# Nanobody edits against a bacterial GIY-YIG domain-containing protein

Target sequence: MGSNPTGVTMQGGTLYILQSQETKKFYVGSTVDLERRLADHKRGNTRTTRIHIPWFLVYTEMFASLKEARTRERQIKKWKSHLRVAEMIDCSAGRAAPTL

Starting nanobody, numbered sequentially like the target: QVQLQESGGGLVQAGGSLKLSCTASGLTSSLNVMGWFRQIARKKREFVASIIIKYKQENYLDSVKGRFIISRDDAKNTLYLQMNSLKPEDTAVYYCAANSGGAFRFEARRFQYWGQGTQVTVSS

All structures and binding effects described here are inferred by computation, not observed in experiments.

## R105L

The first candidate changes the binder's Arg105 in CDR3, which forms a salt bridge with target Asp90, hydrogen-bonds to Gln19 and rests against Ile89. It underperforms the starting design in silico and yields no reliable bound model. Leucine cannot supply either polar interaction, which may explain the loss.

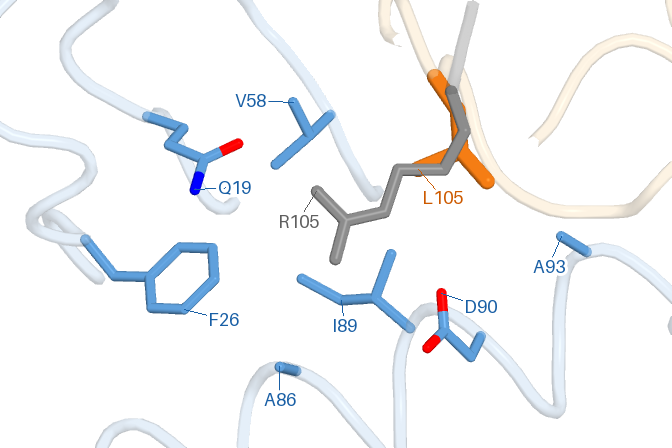
R105L near target Gln19, Ile89 and Asp90, with the old side chain gray, the new one orange and target residues blue. The close-ups each come from a single predicted structure, whose polar contacts are dashed; some don't hold up in repeat predictions, and the text doesn't count them.

## A108P

The binder's Ala108, also in CDR3, has no stable contact with the target. Proline here leaves predicted affinity essentially unchanged. It makes no lasting contact either, and the starting design remains the running best.

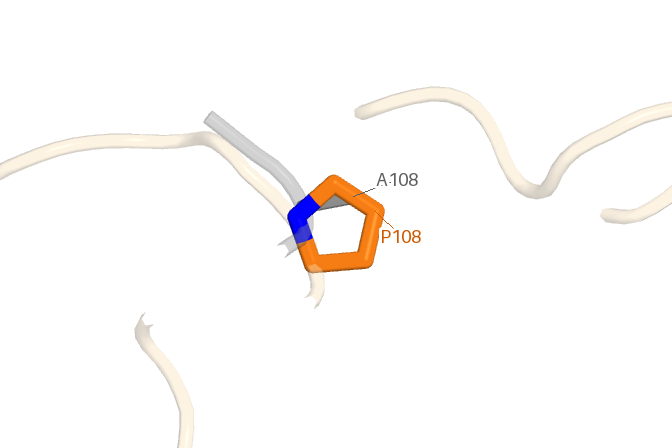
A108P, with no target residue close enough to draw.

## G102N, R105L and E107R

This candidate combines three CDR3 edits. The binder's Gly102 pairs its backbone with that of target Thr60, Arg105 contacts Gln19, Ile89 and Asp90, and Glu107 has no steady partner. Predicted affinity increases, and all three edits enter the running best.

Asn102 keeps the backbone pairing and adds a hydrogen bond to the Thr60 backbone. Leu105 lies against Ile89, while Arg107 and the unedited Arg109 form salt bridges with Asp90. Binder Phe104 loses its packing on Thr60. The new salt bridges plausibly compensate for removing Arg105, although no edit can be credited individually.

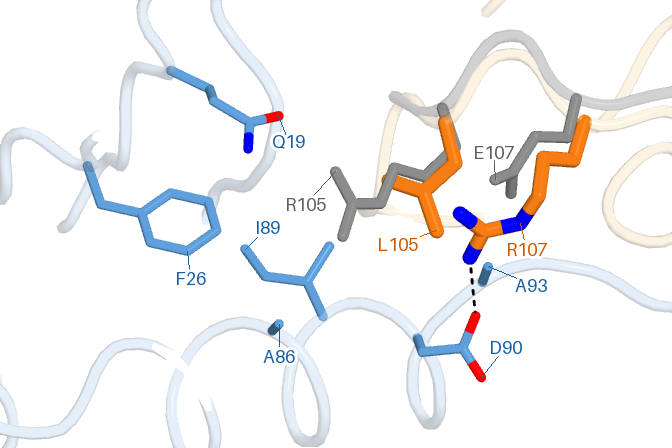
R105L and E107R near target Gln19, Ile89 and Asp90.

## R109K

The binder's Arg109 in CDR3 now pairs with target Asp90. Replacing it with lysine is predicted to weaken binding greatly, and the edit is dropped. Lys109 finds no stable partner, the nanobody shifts, and its Arg110 leaves target Ala93. Charge alone seems insufficient in this setting, perhaps because lysine lacks arginine's reach and broad hydrogen-bonding group.

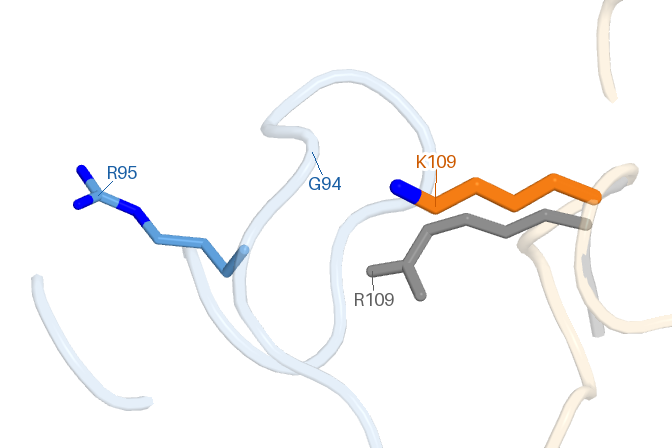
R109K near target Gly94 and Arg95, with the old binder laid onto the new pose.

## Q57F, A103F and F104M

The binder's Gln57 in CDR2 lies against target Phe56 and Leu57 and hydrogen-bonds to the Leu57 backbone. In CDR3, Ala103 meets target Ile89, Ser92 and Ala93, while Phe104 covers Leu57 and Val58 and pairs with the Val58 backbone. The predicted effect is strongly negative, and the candidate is discarded without a dependable pose. Losing glutamine's hydrogen bond, crowding the alanine site and removing an aromatic ring could each contribute.

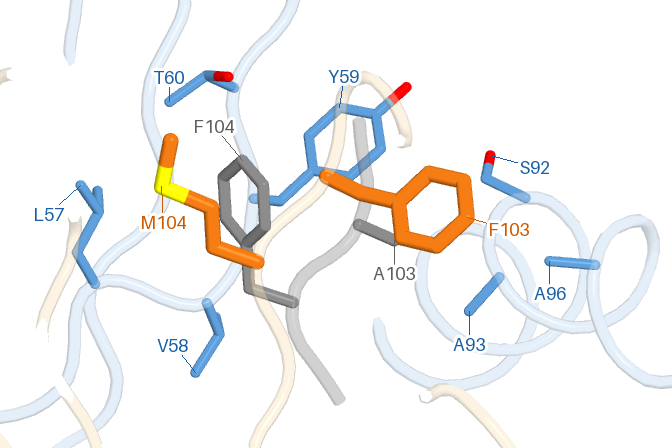
A103F and F104M near target Leu57, Val58, Ser92 and Ala93.

## Y55M, R109Q and R110N

The binder's Tyr55 in CDR2 packs against Leu34, Glu35 and Leu38 of a target helix, as well as Leu57. In CDR3, Arg109 and Arg110 both form salt bridges with target Asp90, and Arg110 also touches Ala93. This candidate underperforms badly in silico and is set aside. No trustworthy complex emerges, possibly because aromatic packing and charge pairing are removed together.

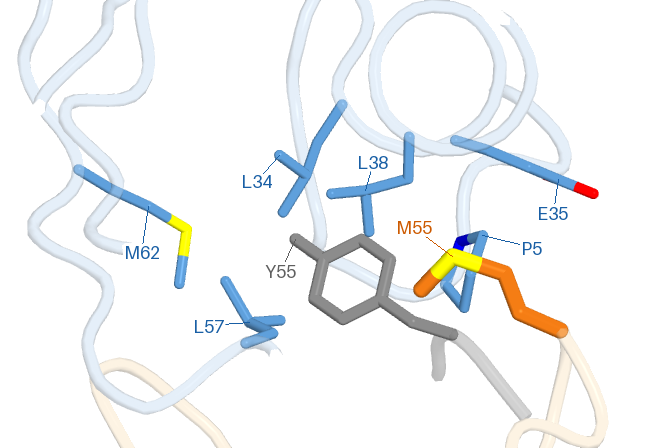
Y55M near target Leu34, Glu35, Leu38 and Leu57.

## R110N

Here the binder's Arg110, which contacts target Asp90 and Ala93, is edited alone. The candidate outperforms the running best in silico and replaces it. Asn110 hydrogen-bonds to Asp90 and still packs against Ala93. With binder Arg107 and Arg109 already serving that aspartate, a smaller neutral partner may relieve crowding of positive charge. The preceding loss therefore probably involves Y55M or R109Q.

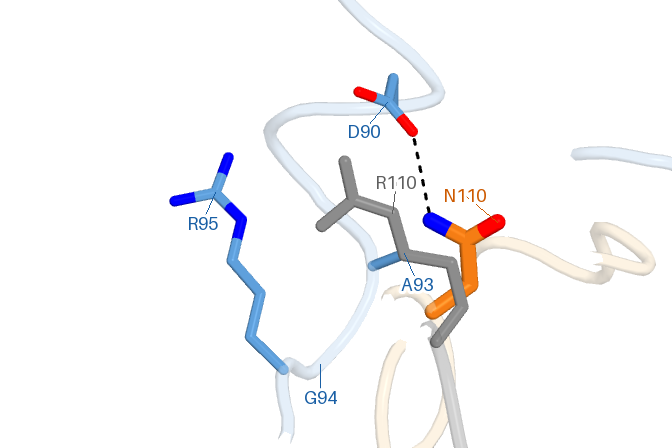
R110N near target Asp90, Ala93, Gly94 and Arg95.

## R109K with Asn110 present

The binder's Arg109, still salt-bridged to target Asp90, again becomes lysine. This time the predicted effect is roughly neutral, and arginine stays. Lys109 loses the salt bridge and only grazes target Gly94. Asn110 may make that bridge less necessary, so the cost of an edit appears to depend on its neighbours.

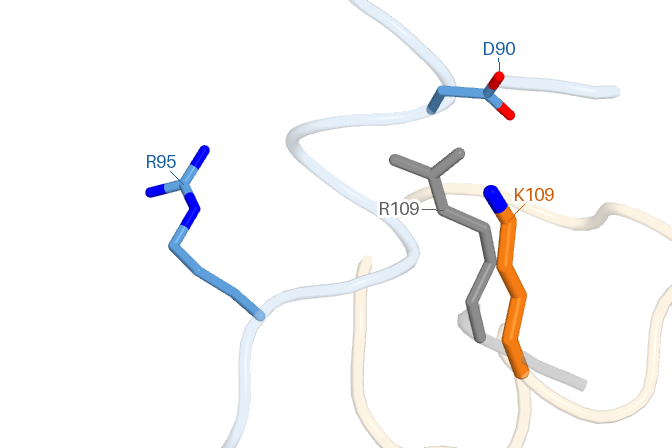
R109K near target Asp90 and Arg95.

## N99R, N102L and F104P

In CDR3, the binder's Asn99 brushes target Gly94, and Asn102 packs on Tyr59 and Thr60 while bonding to the Thr60 backbone. Phe104 lies along target Leu57, Val58 and Tyr59, pairing with the Val58 backbone. Predicted affinity decreases sharply, so none of these edits is kept. The binding mode is unresolved. Proline lacks an amide hydrogen and could disrupt pairing with the target strand, though its effect is not isolated.

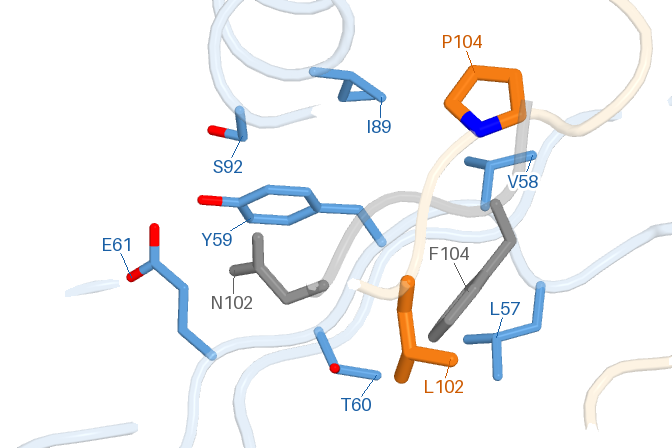
F104P and N102L beside target Leu57 through Thr60, with the variant laid onto the earlier pose.

## K54H

The binder's Lys54 in CDR2 makes only marginal contact with target Glu35. Histidine is predicted to weaken binding and is not adopted. It has no persistent contact, and being shorter and mostly uncharged, it may forfeit a loose attraction to the glutamate.

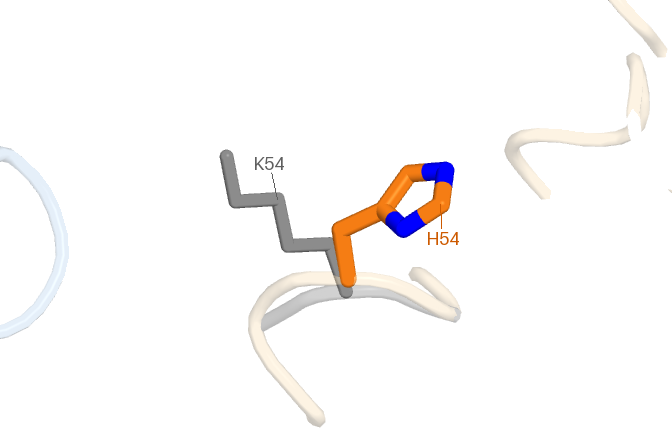
K54H, with no target residue within drawing range.

## F104W

This edit enlarges the binder's Phe104, which covers target Leu57, Val58 and Tyr59 and bonds to the Val58 backbone. The predicted effect is large and negative, so phenylalanine remains. Trp104 preserves the backbone bond and the packing on Leu57 and Val58, but exchanges Tyr59 for Thr60, while binder Ala103 picks up Tyr59. These modest changes do not explain the size of the loss, though the larger ring may fit poorly.

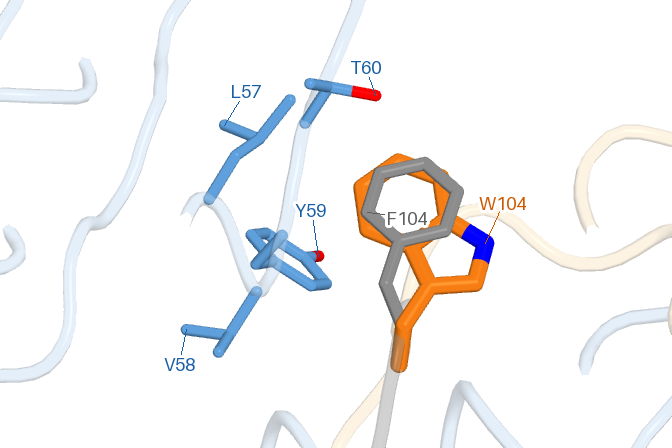
F104W beside target Leu57, Val58, Tyr59 and Thr60.

## A103P

The binder's Ala103 sits against target Ile89 and Ala93. With proline in its place, the candidate heavily underperforms the running best in silico and is dropped. It cannot be placed reliably on the target. Because binder residues 102 and 104 both pair with the target strand, a proline between them probably distorts the required backbone shape.

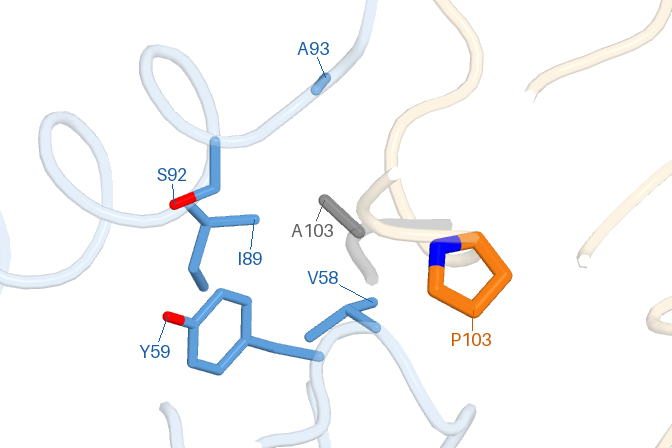
A103P near target Val58, Ile89 and Ala93, with the variant laid onto the earlier pose.

## V33E

The binder's Val33 in CDR1 has no consistent target contact. Glutamate here is predicted to strengthen binding, and this candidate becomes the running best.

Glu33 makes no steady contact either, but the interface changes elsewhere. Binder Ser100, Arg109 and Gln112 gain hydrogen bonds to the backbones of target Ala97, Asp90 and Gly94, respectively. Packing is lost between binder Asn59 and target Phe56, binder Ala103 and target Ile89, and binder Phe104 and target Tyr59. The benefit is presumably indirect, perhaps through the positioning of CDR3.

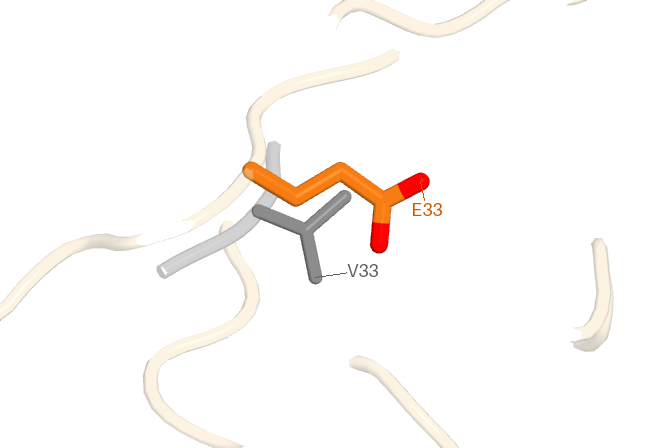
V33E, with no target residue near enough to show.

## L105G

The binder's Leu105 rests on target Val58 and Ile89. Removing its side chain has little effect on predicted affinity, and leucine is retained. Gly105 has no stable contact, suggesting that this packing is dispensable once other residues engage target Asp90.

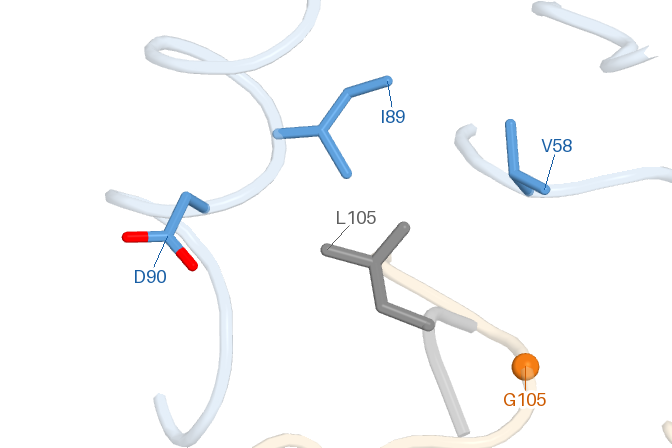
L105G near target Val58, Ile89 and Asp90.

## Y55P, S100A and N102Y

The binder's Tyr55 covers target Leu34, Glu35, Leu38 and Leu57. In CDR3, Ser100 pairs with the backbone of target Ala97, and Asn102 both pairs with and packs against Thr60. Together the edits are predicted to weaken binding severely, and they are discarded. No credible pose results. Proline removes a broad packing surface and tyrosine may crowd position 102, but the causes cannot be separated.

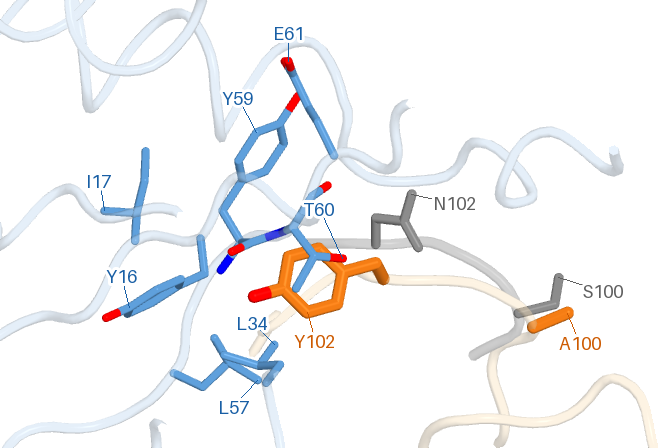
N102Y and S100A near target Leu57, Tyr59 and Thr60, with the variant laid onto the earlier pose.

## A103P with Glu33 present

The binder's Ala103 now only skims target Val58, Tyr59, Ile89, Ser92 and Ala93. Proline again causes a steep decrease in predicted affinity and is rejected. The pose is once more undetermined. Since alanine's own contacts are so light, this supports backbone geometry as the explanation.

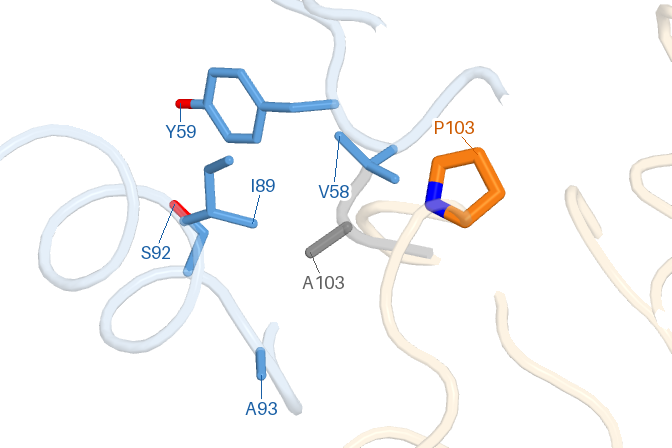
A103P near target Val58, Tyr59, Ile89, Ser92 and Ala93, with the variant laid onto the earlier pose.

## I52S, N59Y and Q112E

In CDR2, the binder's Ile52 packs against target Leu57, and its Asn59 lightly touches target Phe56. Gln112 in CDR3 hydrogen-bonds to the target's Gly94 backbone. The candidate underperforms by a wide margin in silico and is not carried forward.

The nanobody docks differently. Ser52 and Glu112 have no steady contacts, while the binder's new Tyr59 packs on target Leu57 and hydrogen-bonds to Thr60. These gains apparently fail to replace the original arrangement, although no single edit can be blamed.

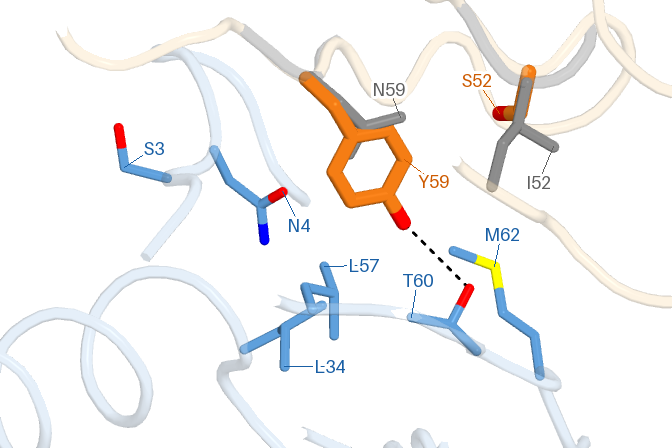
N59Y and I52S near target Leu34, Leu57 and Thr60, with the old binder laid onto the new pose.

## L105N

The binder's Leu105, lying against target Val58 and Ile89, becomes polar asparagine. Predicted affinity holds about level, leaving the running best in place. Asn105 keeps the same packing partners, and the binder's framework Asp62 gains a hydrogen bond to target Gln21. As with glycine, the position appears tolerant in this background.

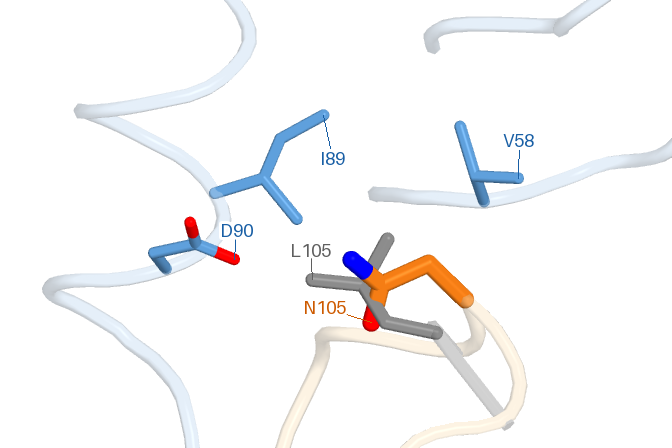
L105N near target Val58, Ile89 and Asp90.

## What the predictions favor

The best design carries V33E, G102N, R105L, E107R and R110N. It far outperforms the starting nanobody in silico, and its interface is modelled with confidence.

Its sequence is: QVQLQESGGGLVQAGGSLKLSCTASGLTSSLNEMGWFRQIARKKREFVASIIIKYKQENYLDSVKGRFIISRDDAKNTLYLQMNSLKPEDTAVYYCAANSGNAFLFRARNFQYWGQGTQVTVSS

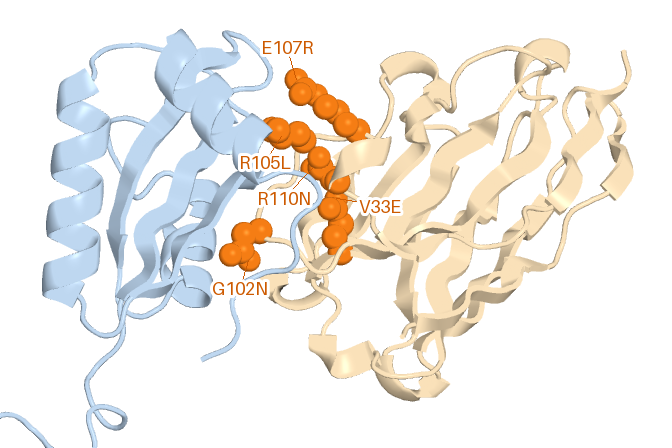
The final complex, with the target pale blue, the binder pale orange and side chains that differ from the start as orange spheres.

The predictions favor a CDR3 that pairs with the target's strand, through binder Asn102 at Thr60 and Phe104 at Val58, with a small residue such as alanine between them. In CDR2, Ile52 and Tyr55 supply hydrophobic and aromatic cover for the target patch around Leu34, Leu38 and Leu57. Binder Gln57 bonds to the target's Leu57 backbone, and Lys54 is preferred to histidine beside Glu35. Support for binder positions 52, 55 and 57 comes only from contacts and combined edits.

Target Asp90 favors arginine partners, here binder Arg107 and Arg109, with neutral asparagine preferred to another arginine at 110. Binder Ser100, Arg109 and Gln112 hold the backbone of the target loop at Gly94 and Ala97, an arrangement that Glu33 appears to assist indirectly. Binder position 108 tolerates proline, and 105 accepts leucine, glycine or asparagine once Asp90 is otherwise engaged. The changes to avoid are proline at binder position 103, tryptophan at 104, and removing an Asp90 partner without compensation.